Deoxycytidylate deaminase from Mycobacterium phage D29 belongs to a family of enzymes that convert dCMP to dUMP. The site considered here lies near its C-terminus and consists of a helix, a neighbouring strand and the loops around them.

Target sequence: MSRPDWDEYFLGIATAAAQRSDCERSKVGAVVVKDRRVRGTGYNGAPAGAAGCSTCPRRLSGAVPGVSDYSSGATRCVAVHAEANALLYCDREDLIGATLYVTREPCYACSNLIAASGIERVVYPKES

Starting design, a 63-residue minibinder: NFPPEFMRALERLKRIARELREKGELSRDEIVERVMSIYIRENHTIPIKEFKYLRRELIRELQ

A model of the two together, with the target as the first chain:
Amino acid sequence: MSRPDWDEYFLGIATAAAQRSDCERSKVGAVVVKDRRVRGTGYNGAPAGAAGCSTCPRRLSGAVPGVSDYSSGATRCVAVHAEANALLYCDREDLIGATLYVTREPCYACSNLIAASGIERVVYPKES
Amino acid sequence: NFPPEFMRALERLKRIARELREKGELSRDEIVERVMSIYIRENHTIPIKEFKYLRRELIRELQ
Repeated sequence: MSRPDWDEYFLGIATAAAQRSDCERSKVGAVVVKDRRVRGTGYNGAPAGAAGCSTCPRRLSGAVPGVSDYSSGATRCVAVHAEANALLYCDREDLIGATLYVTREPCYACSNLIAASGIERVVYPKES
Repeated sequence: NFPPEFMRALERLKRIARELREKGELSRDEIVERVMSIYIRENHTIPIKEFKYLRRELIRELQ
């Protein structure tokens, strides 16, 4: 097995970050990379200061608010997407010109956020 | 200045947007979201310059 290329390597790190998620539907991870150094990580979860997934309105009310799917009103999830978390906790100078790796296809809403952040390129796995 | 592959994709996606407009079932914002989602799904590495340019061109096409 040959050594993974850099994109494969950093997607692997994003996969490890996903393991921190307490979301019962899916675990998503993201990493911000610049100059081949990880500058920030994120995983999907409740907003800072909010209770974890066990009190998520999605579970309690059936709503699933998704940064990626604003058209799915009854299934909205209040959890913050991994992409958004990774961006929120990076310094601005680390975002400009960086690559964002995420373990699942970003929704259009998250893609707009990524585009506004100074990120230069986004990478996610092909659907198998 | 974009790669030829991207330019071909851009023209195809603009055609899809026009077809969705002709059906009259979706708002302009919904069409942009739908077509941009196709672009995202078709790719696994997206230069943000391409993403921004495509979005701008779709908005212009649908005006």

The target helix presents Y108, S111, N112 and A115, and the strand runs from R121 to V123, followed by a loop bearing Y124. The binder meets this surface with its second and third helices and the loop and short strand between them. All structures and effects described below come from computational prediction and assessment of the interface, not from measurement. Each mutant is made from the running best, initially the starting design, and compared with it.

The first mutant changes R to H at position 41, H to Y at position 44 and I to R at position 48. Binder R41 rests against target E105, H44 pairs its backbone with target Y124 and touches K126, and I48 sits among target A115, I119 and E120. The mutant ranks far lower, and it cannot be placed reliably on the target. A charge in the largely nonpolar seat of I48 is a plausible cause, although the replacements cannot be separated.

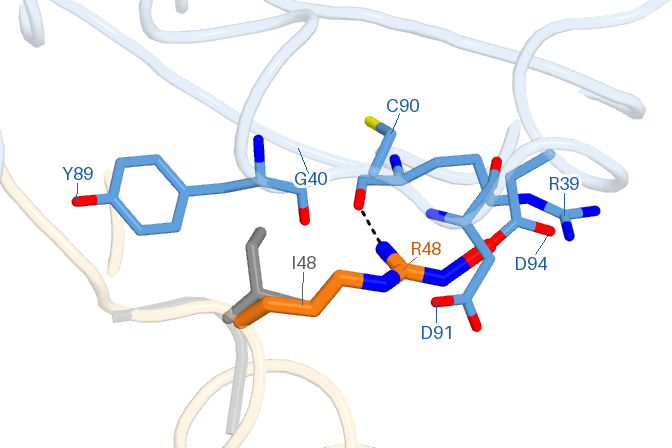
I to R at position 48, with the old binder laid onto the new pose, the old side chain gray, the new one orange and target residues including R39, Y89 and D91 blue. Throughout, dashed lines are the polar contacts of just the one model drawn; the text counts only contacts that most of the models share.

Another mutant combines V to R at position 32, H to I at position 44 and I to L at position 48. Binder V32 only grazes target Y108, while H44 and I48 form backbone hydrogen bonds with target Y124 and E120, respectively. Predicted binding is much weaker. No dependable arrangement of the complex emerges, so the contacts cannot show which replacement is responsible.

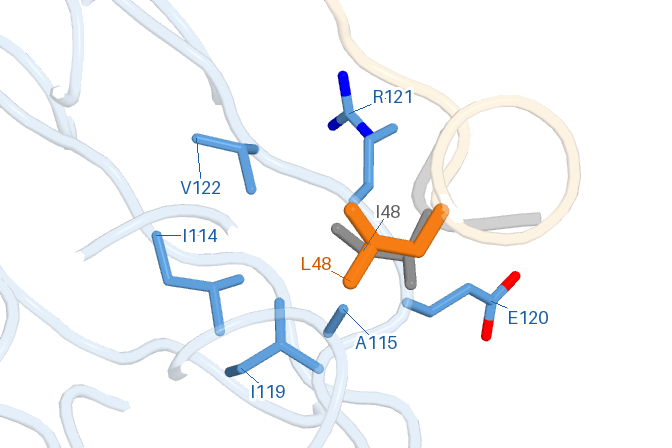
I to L at position 48, beside target A115, I119 and E120.

Next come R to K at position 41, T to S at position 45 and I to Y at position 46. Binder R41 touches target E105, T45 lies against target R121 and V123, and I46 pairs its backbone with target V122 while contacting Y124. This mutant ranks higher and becomes the running best. K41 forms a salt bridge with target E105, S45 retains only the V123 contact, and Y46 adds packing against target V122 and a hydrogen bond to S111. Both the charge pairing and the larger, aromatic side chain between the target's helix and strand may contribute.

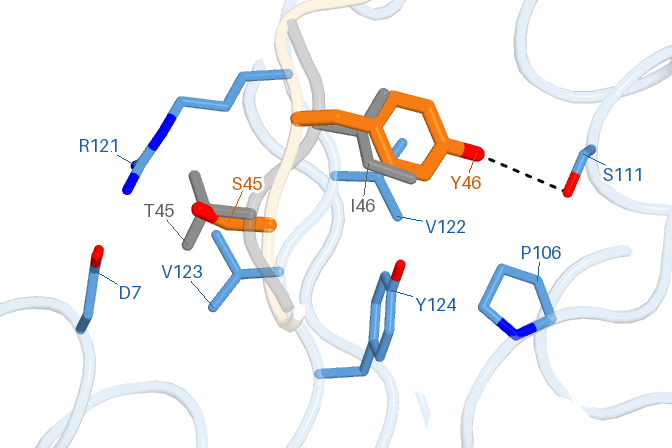
I to Y at position 46 and T to S at position 45, with target S111 and R121 to Y124.

On this background, S to T at position 45 accompanies F to I at position 51 and K to R at position 52. Binder S45 touches target V123, F51 covers Y108, S111, N112 and A115 on the target helix, and K52 hydrogen-bonds to the backbone of A115. The result is expected to be a much weaker binder, and its position on the target is uncertain. One possible reason is that a smaller, branched isoleucine cannot cover the helix as a flat ring does.

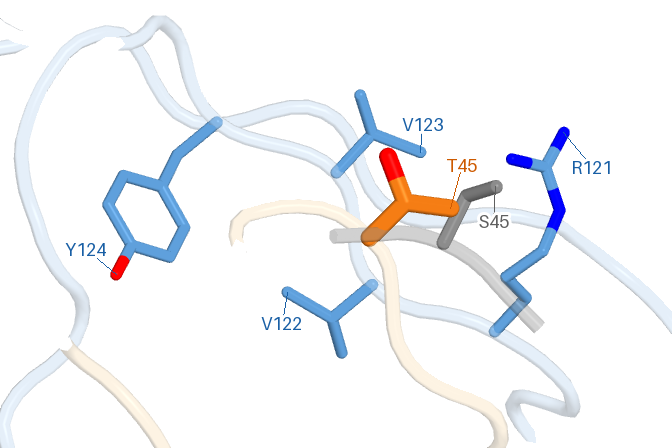
S to T at position 45, opposite target R121 to Y124.

A single replacement, S to M at position 45, lengthens the side chain facing target V123. It is expected to reduce affinity greatly. M45 reaches target R121 as well as V123, while target Y124 loses its packing with binder I40 and Y46 and exchanges a hydrogen bond with N43 for one with K41. A long, flexible side chain may be costly to hold here, but the contacts alone do not explain so large a loss.

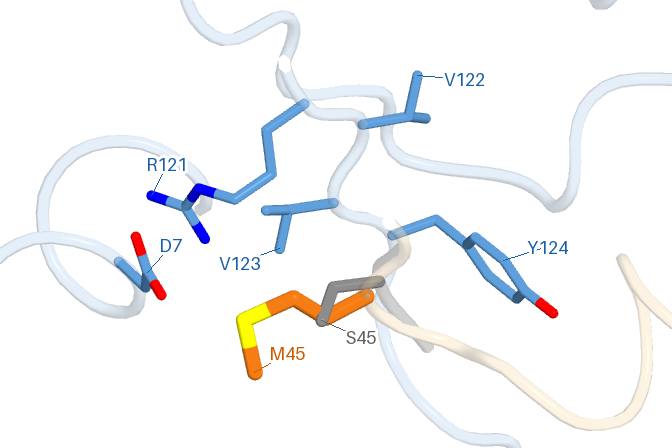
S to M at position 45, with target D7, R121 and V123.

In the binder loop, H to I at position 44 replaces a residue that pairs with the backbone of target Y124 and leans on K126. The mutant ranks lower. I44 preserves both interactions, and binder E42 gains a backbone hydrogen bond to target K126, so no lost contact accounts for the decline. The flat, polar histidine may simply suit this loop better than a branched hydrocarbon.

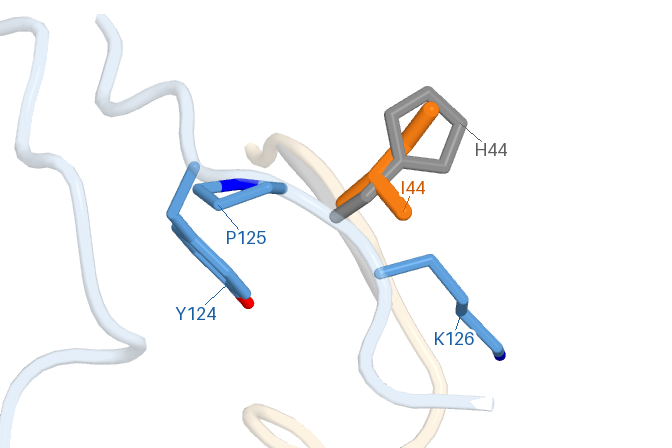
H to I at position 44, beside target Y124, P125 and K126.

The following mutant carries N to H at position 43, Y to F at position 46 and F to M at position 51. Binder N43 makes a backbone hydrogen bond to target Y124, Y46 contacts target S111, V122 and Y124, and F51 spans the target helix. Predicted binding is far weaker. H43 keeps its hydrogen bond, F46 loses the one to S111, and M51 touches only S111, giving up target Y108, N112 and A115. Reduced coverage of the helix is the likeliest explanation, consistent with the earlier mutant bearing isoleucine there, though neither isolates position 51.

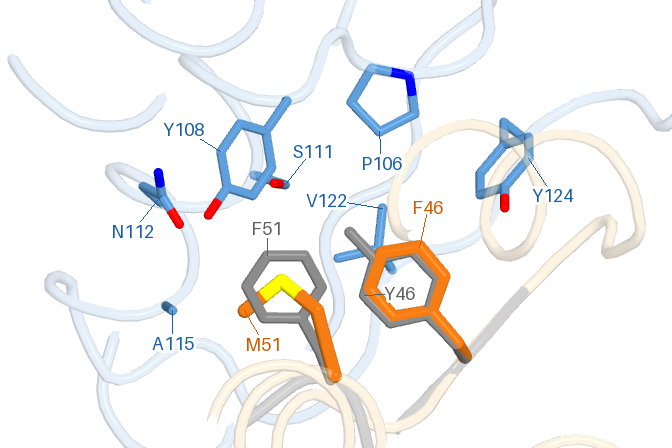
Y to F at position 46 and F to M at position 51, with target Y108, S111, N112, A115 and V122.

With S to L at position 45, the small residue against target V123 gives way to a larger hydrophobic one. The ranking is essentially unchanged, and serine stays in the running best. L45 still touches only V123, which suggests that its extra bulk finds little use. The contacts around target Y124 shift as they do with methionine, so that shift is unlikely by itself to explain the methionine result.

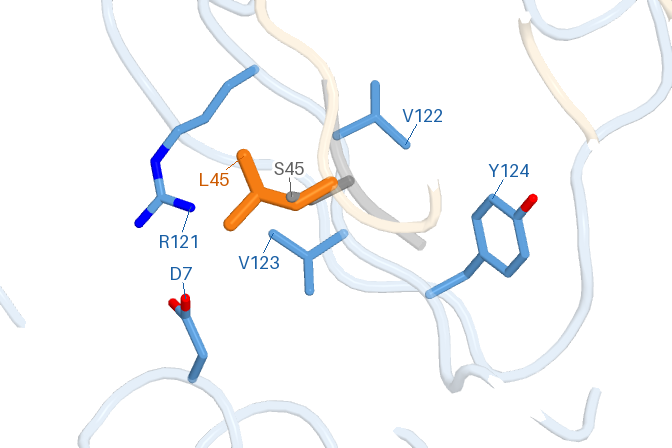
S to L at position 45, with target D7, R121 and V123.

In the binder's second helix, I to M at position 40 alters a residue that contacts target P106 and Y124. This mutant ranks slightly higher and is carried forward. M40 lies instead against target E105, Y108 and S111, and binder K41 gains a salt bridge with target E127, while Y46 loses its hydrogen bond to S111. The small margin may reflect gains and losses that nearly cancel.

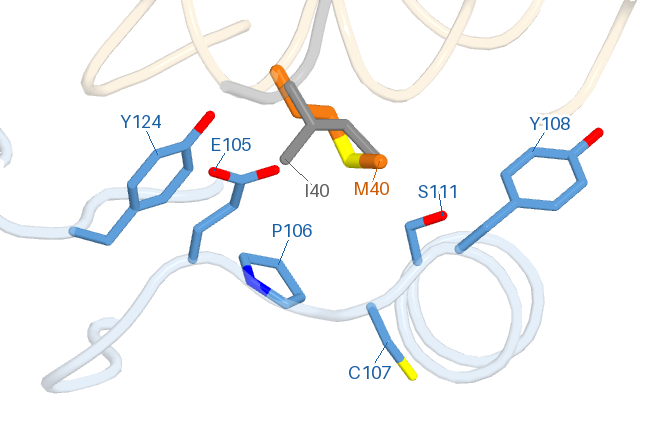
I to M at position 40, among target E105, P106, Y108, S111 and Y124.

M to I at position 40 is then combined with Y to F at position 46 and F to Y at position 51. Beforehand, binder M40 touches target E105, Y108 and S111, Y46 rests on target V122 and Y124, and F51 meets target Y108, S111 and A115. The combination is expected to enhance affinity and becomes the running best. I40 returns to target P106 and Y124, F46 keeps the contacts of the tyrosine, and Y51 retains its packing while adding a hydrogen bond to target N112. Since isoleucine at position 40 previously ranked slightly below methionine, the gain probably comes from one or both aromatic replacements, which remove a hydroxyl lacking a target partner and add one that can find a partner.

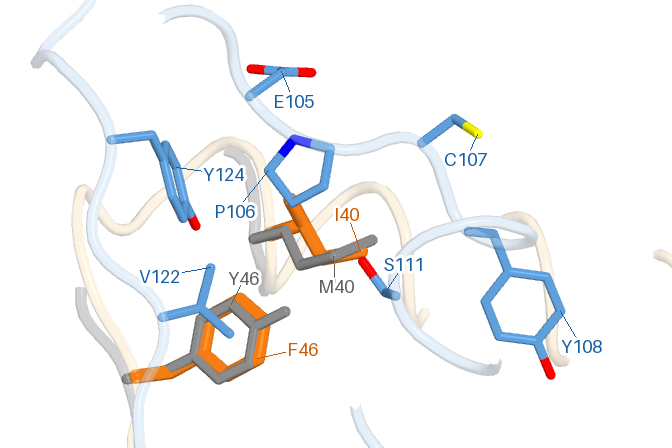
M to I at position 40 and Y to F at position 46, with target P106, S111, V122 and Y124.

S to T at position 45, now made alone, adds a methyl group to the residue facing target V123. Predicted binding is slightly stronger, and the replacement is kept. T45 contacts both R121 and V123, and target Y124 now engages binder K41 and H44 at the expense of some contacts with I40, N43 and F46. Threonine's compact, β-branched side chain favors strands, which may explain why it helps where methionine, touching the same residues, does not.

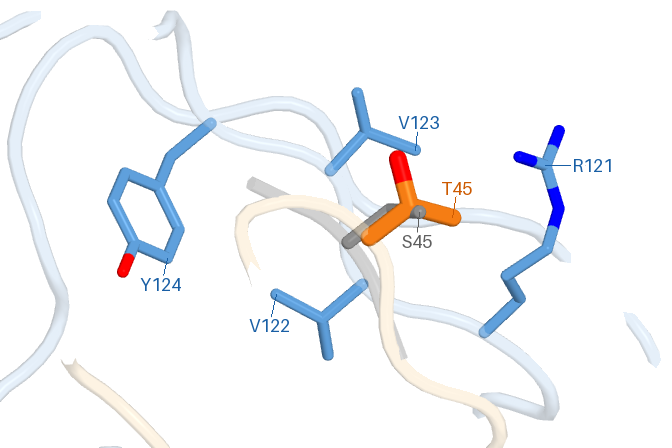
S to T at position 45, against target R121 and V123.

A further mutant has R to P at position 28, T to S at position 45 and Y to F at position 51. Binder R28 has no persistent contact with the target, T45 touches target R121 and V123, and Y51 hydrogen-bonds to target N112. It ranks slightly lower. P28 likewise makes no lasting contact, S45 loses R121, and F51 rests against N112 without the hydrogen bond. The return to serine could alone account for a decline of this size, so the value of the tyrosine hydroxyl remains uncertain.

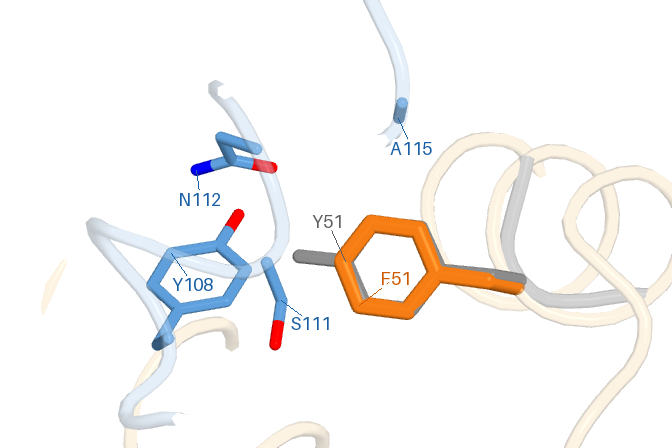
Y to F at position 51, facing target Y108, S111, N112 and A115.

H to R at position 44 replaces a histidine that by now touches target Y124, P125 and K126 and hydrogen-bonds to the backbone of P125. The mutant is expected to be a weaker binder. R44 keeps the backbone pairing with Y124 and the contact with K126 but loses the rest. As with isoleucine, the result suggests that the compact histidine ring fits this loop particularly well.

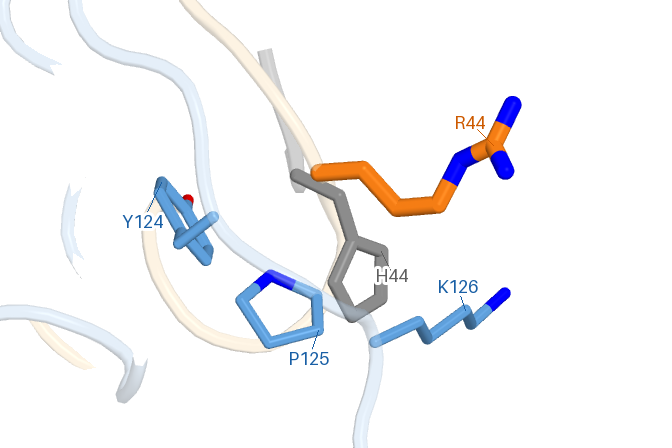
H to R at position 44, beside target Y124, P125 and K126.

Another combination is E to L at position 33, I to L at position 40 and H to V at position 44. Binder E33 lies against target Y108, I40 against target E105 and P106, and H44 along target Y124 to K126. This mutant ranks far lower, and the prediction yields no trustworthy binding mode. Loss of the histidine probably contributes, given the single replacements there, but the two leucines may also play a part.

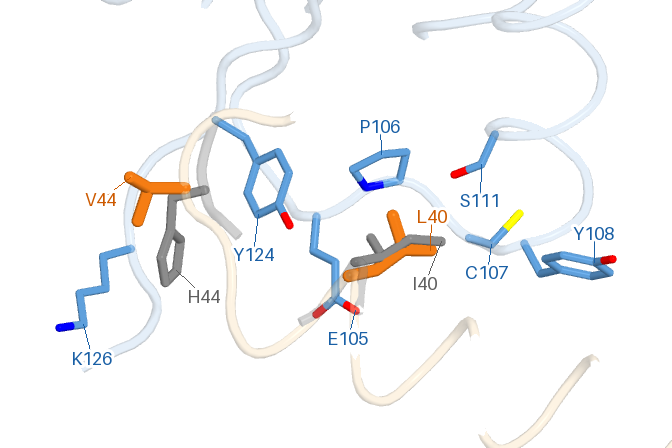
I to L at position 40 and H to V at position 44, with target E105, P106, Y108, Y124 and K126.

The best design overall is the mutant obtained by restoring threonine alone at position 45. It ranks far higher than the starting design, and its interface is predicted with confidence. Its net replacements are R to K at position 41, I to F at position 46 and F to Y at position 51.

Final design: NFPPEFMRALERLKRIARELREKGELSRDEIVERVMSIYIKENHTFPIKEYKYLRRELIRELQ

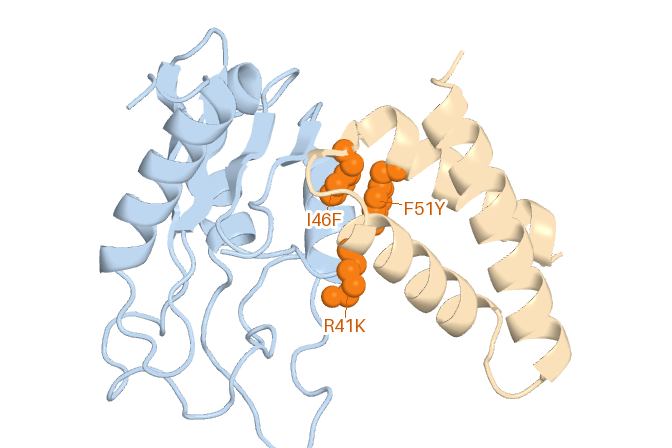
The whole final complex, with the target pale blue, the binder pale orange and the side chains that differ from the start as orange spheres.

For this target, the predictions favor a binder whose backbone pairs with target Y124, V122 and E120 through positions 44, 46 and 48. Along that segment they favor histidine at 44, threonine by a small margin at 45, an aromatic ring against target V122 at 46, and retention of isoleucine at 48. The target helix is best covered by an aromatic residue at binder position 51, where tyrosine can also hydrogen-bond to N112, supported by binder K52 and R55 and by E33 and M36 against target Y108. Binder position 40 accepts isoleucine or methionine, and lysine at 41 offers a salt bridge to target E105. The clearest replacements to avoid are methionine at 45 and isoleucine or arginine at 44, each of which weakens predicted binding by itself. Replacing I48 or removing the ring at 51 also appears unfavorable, although that evidence comes only from mutants with several replacements.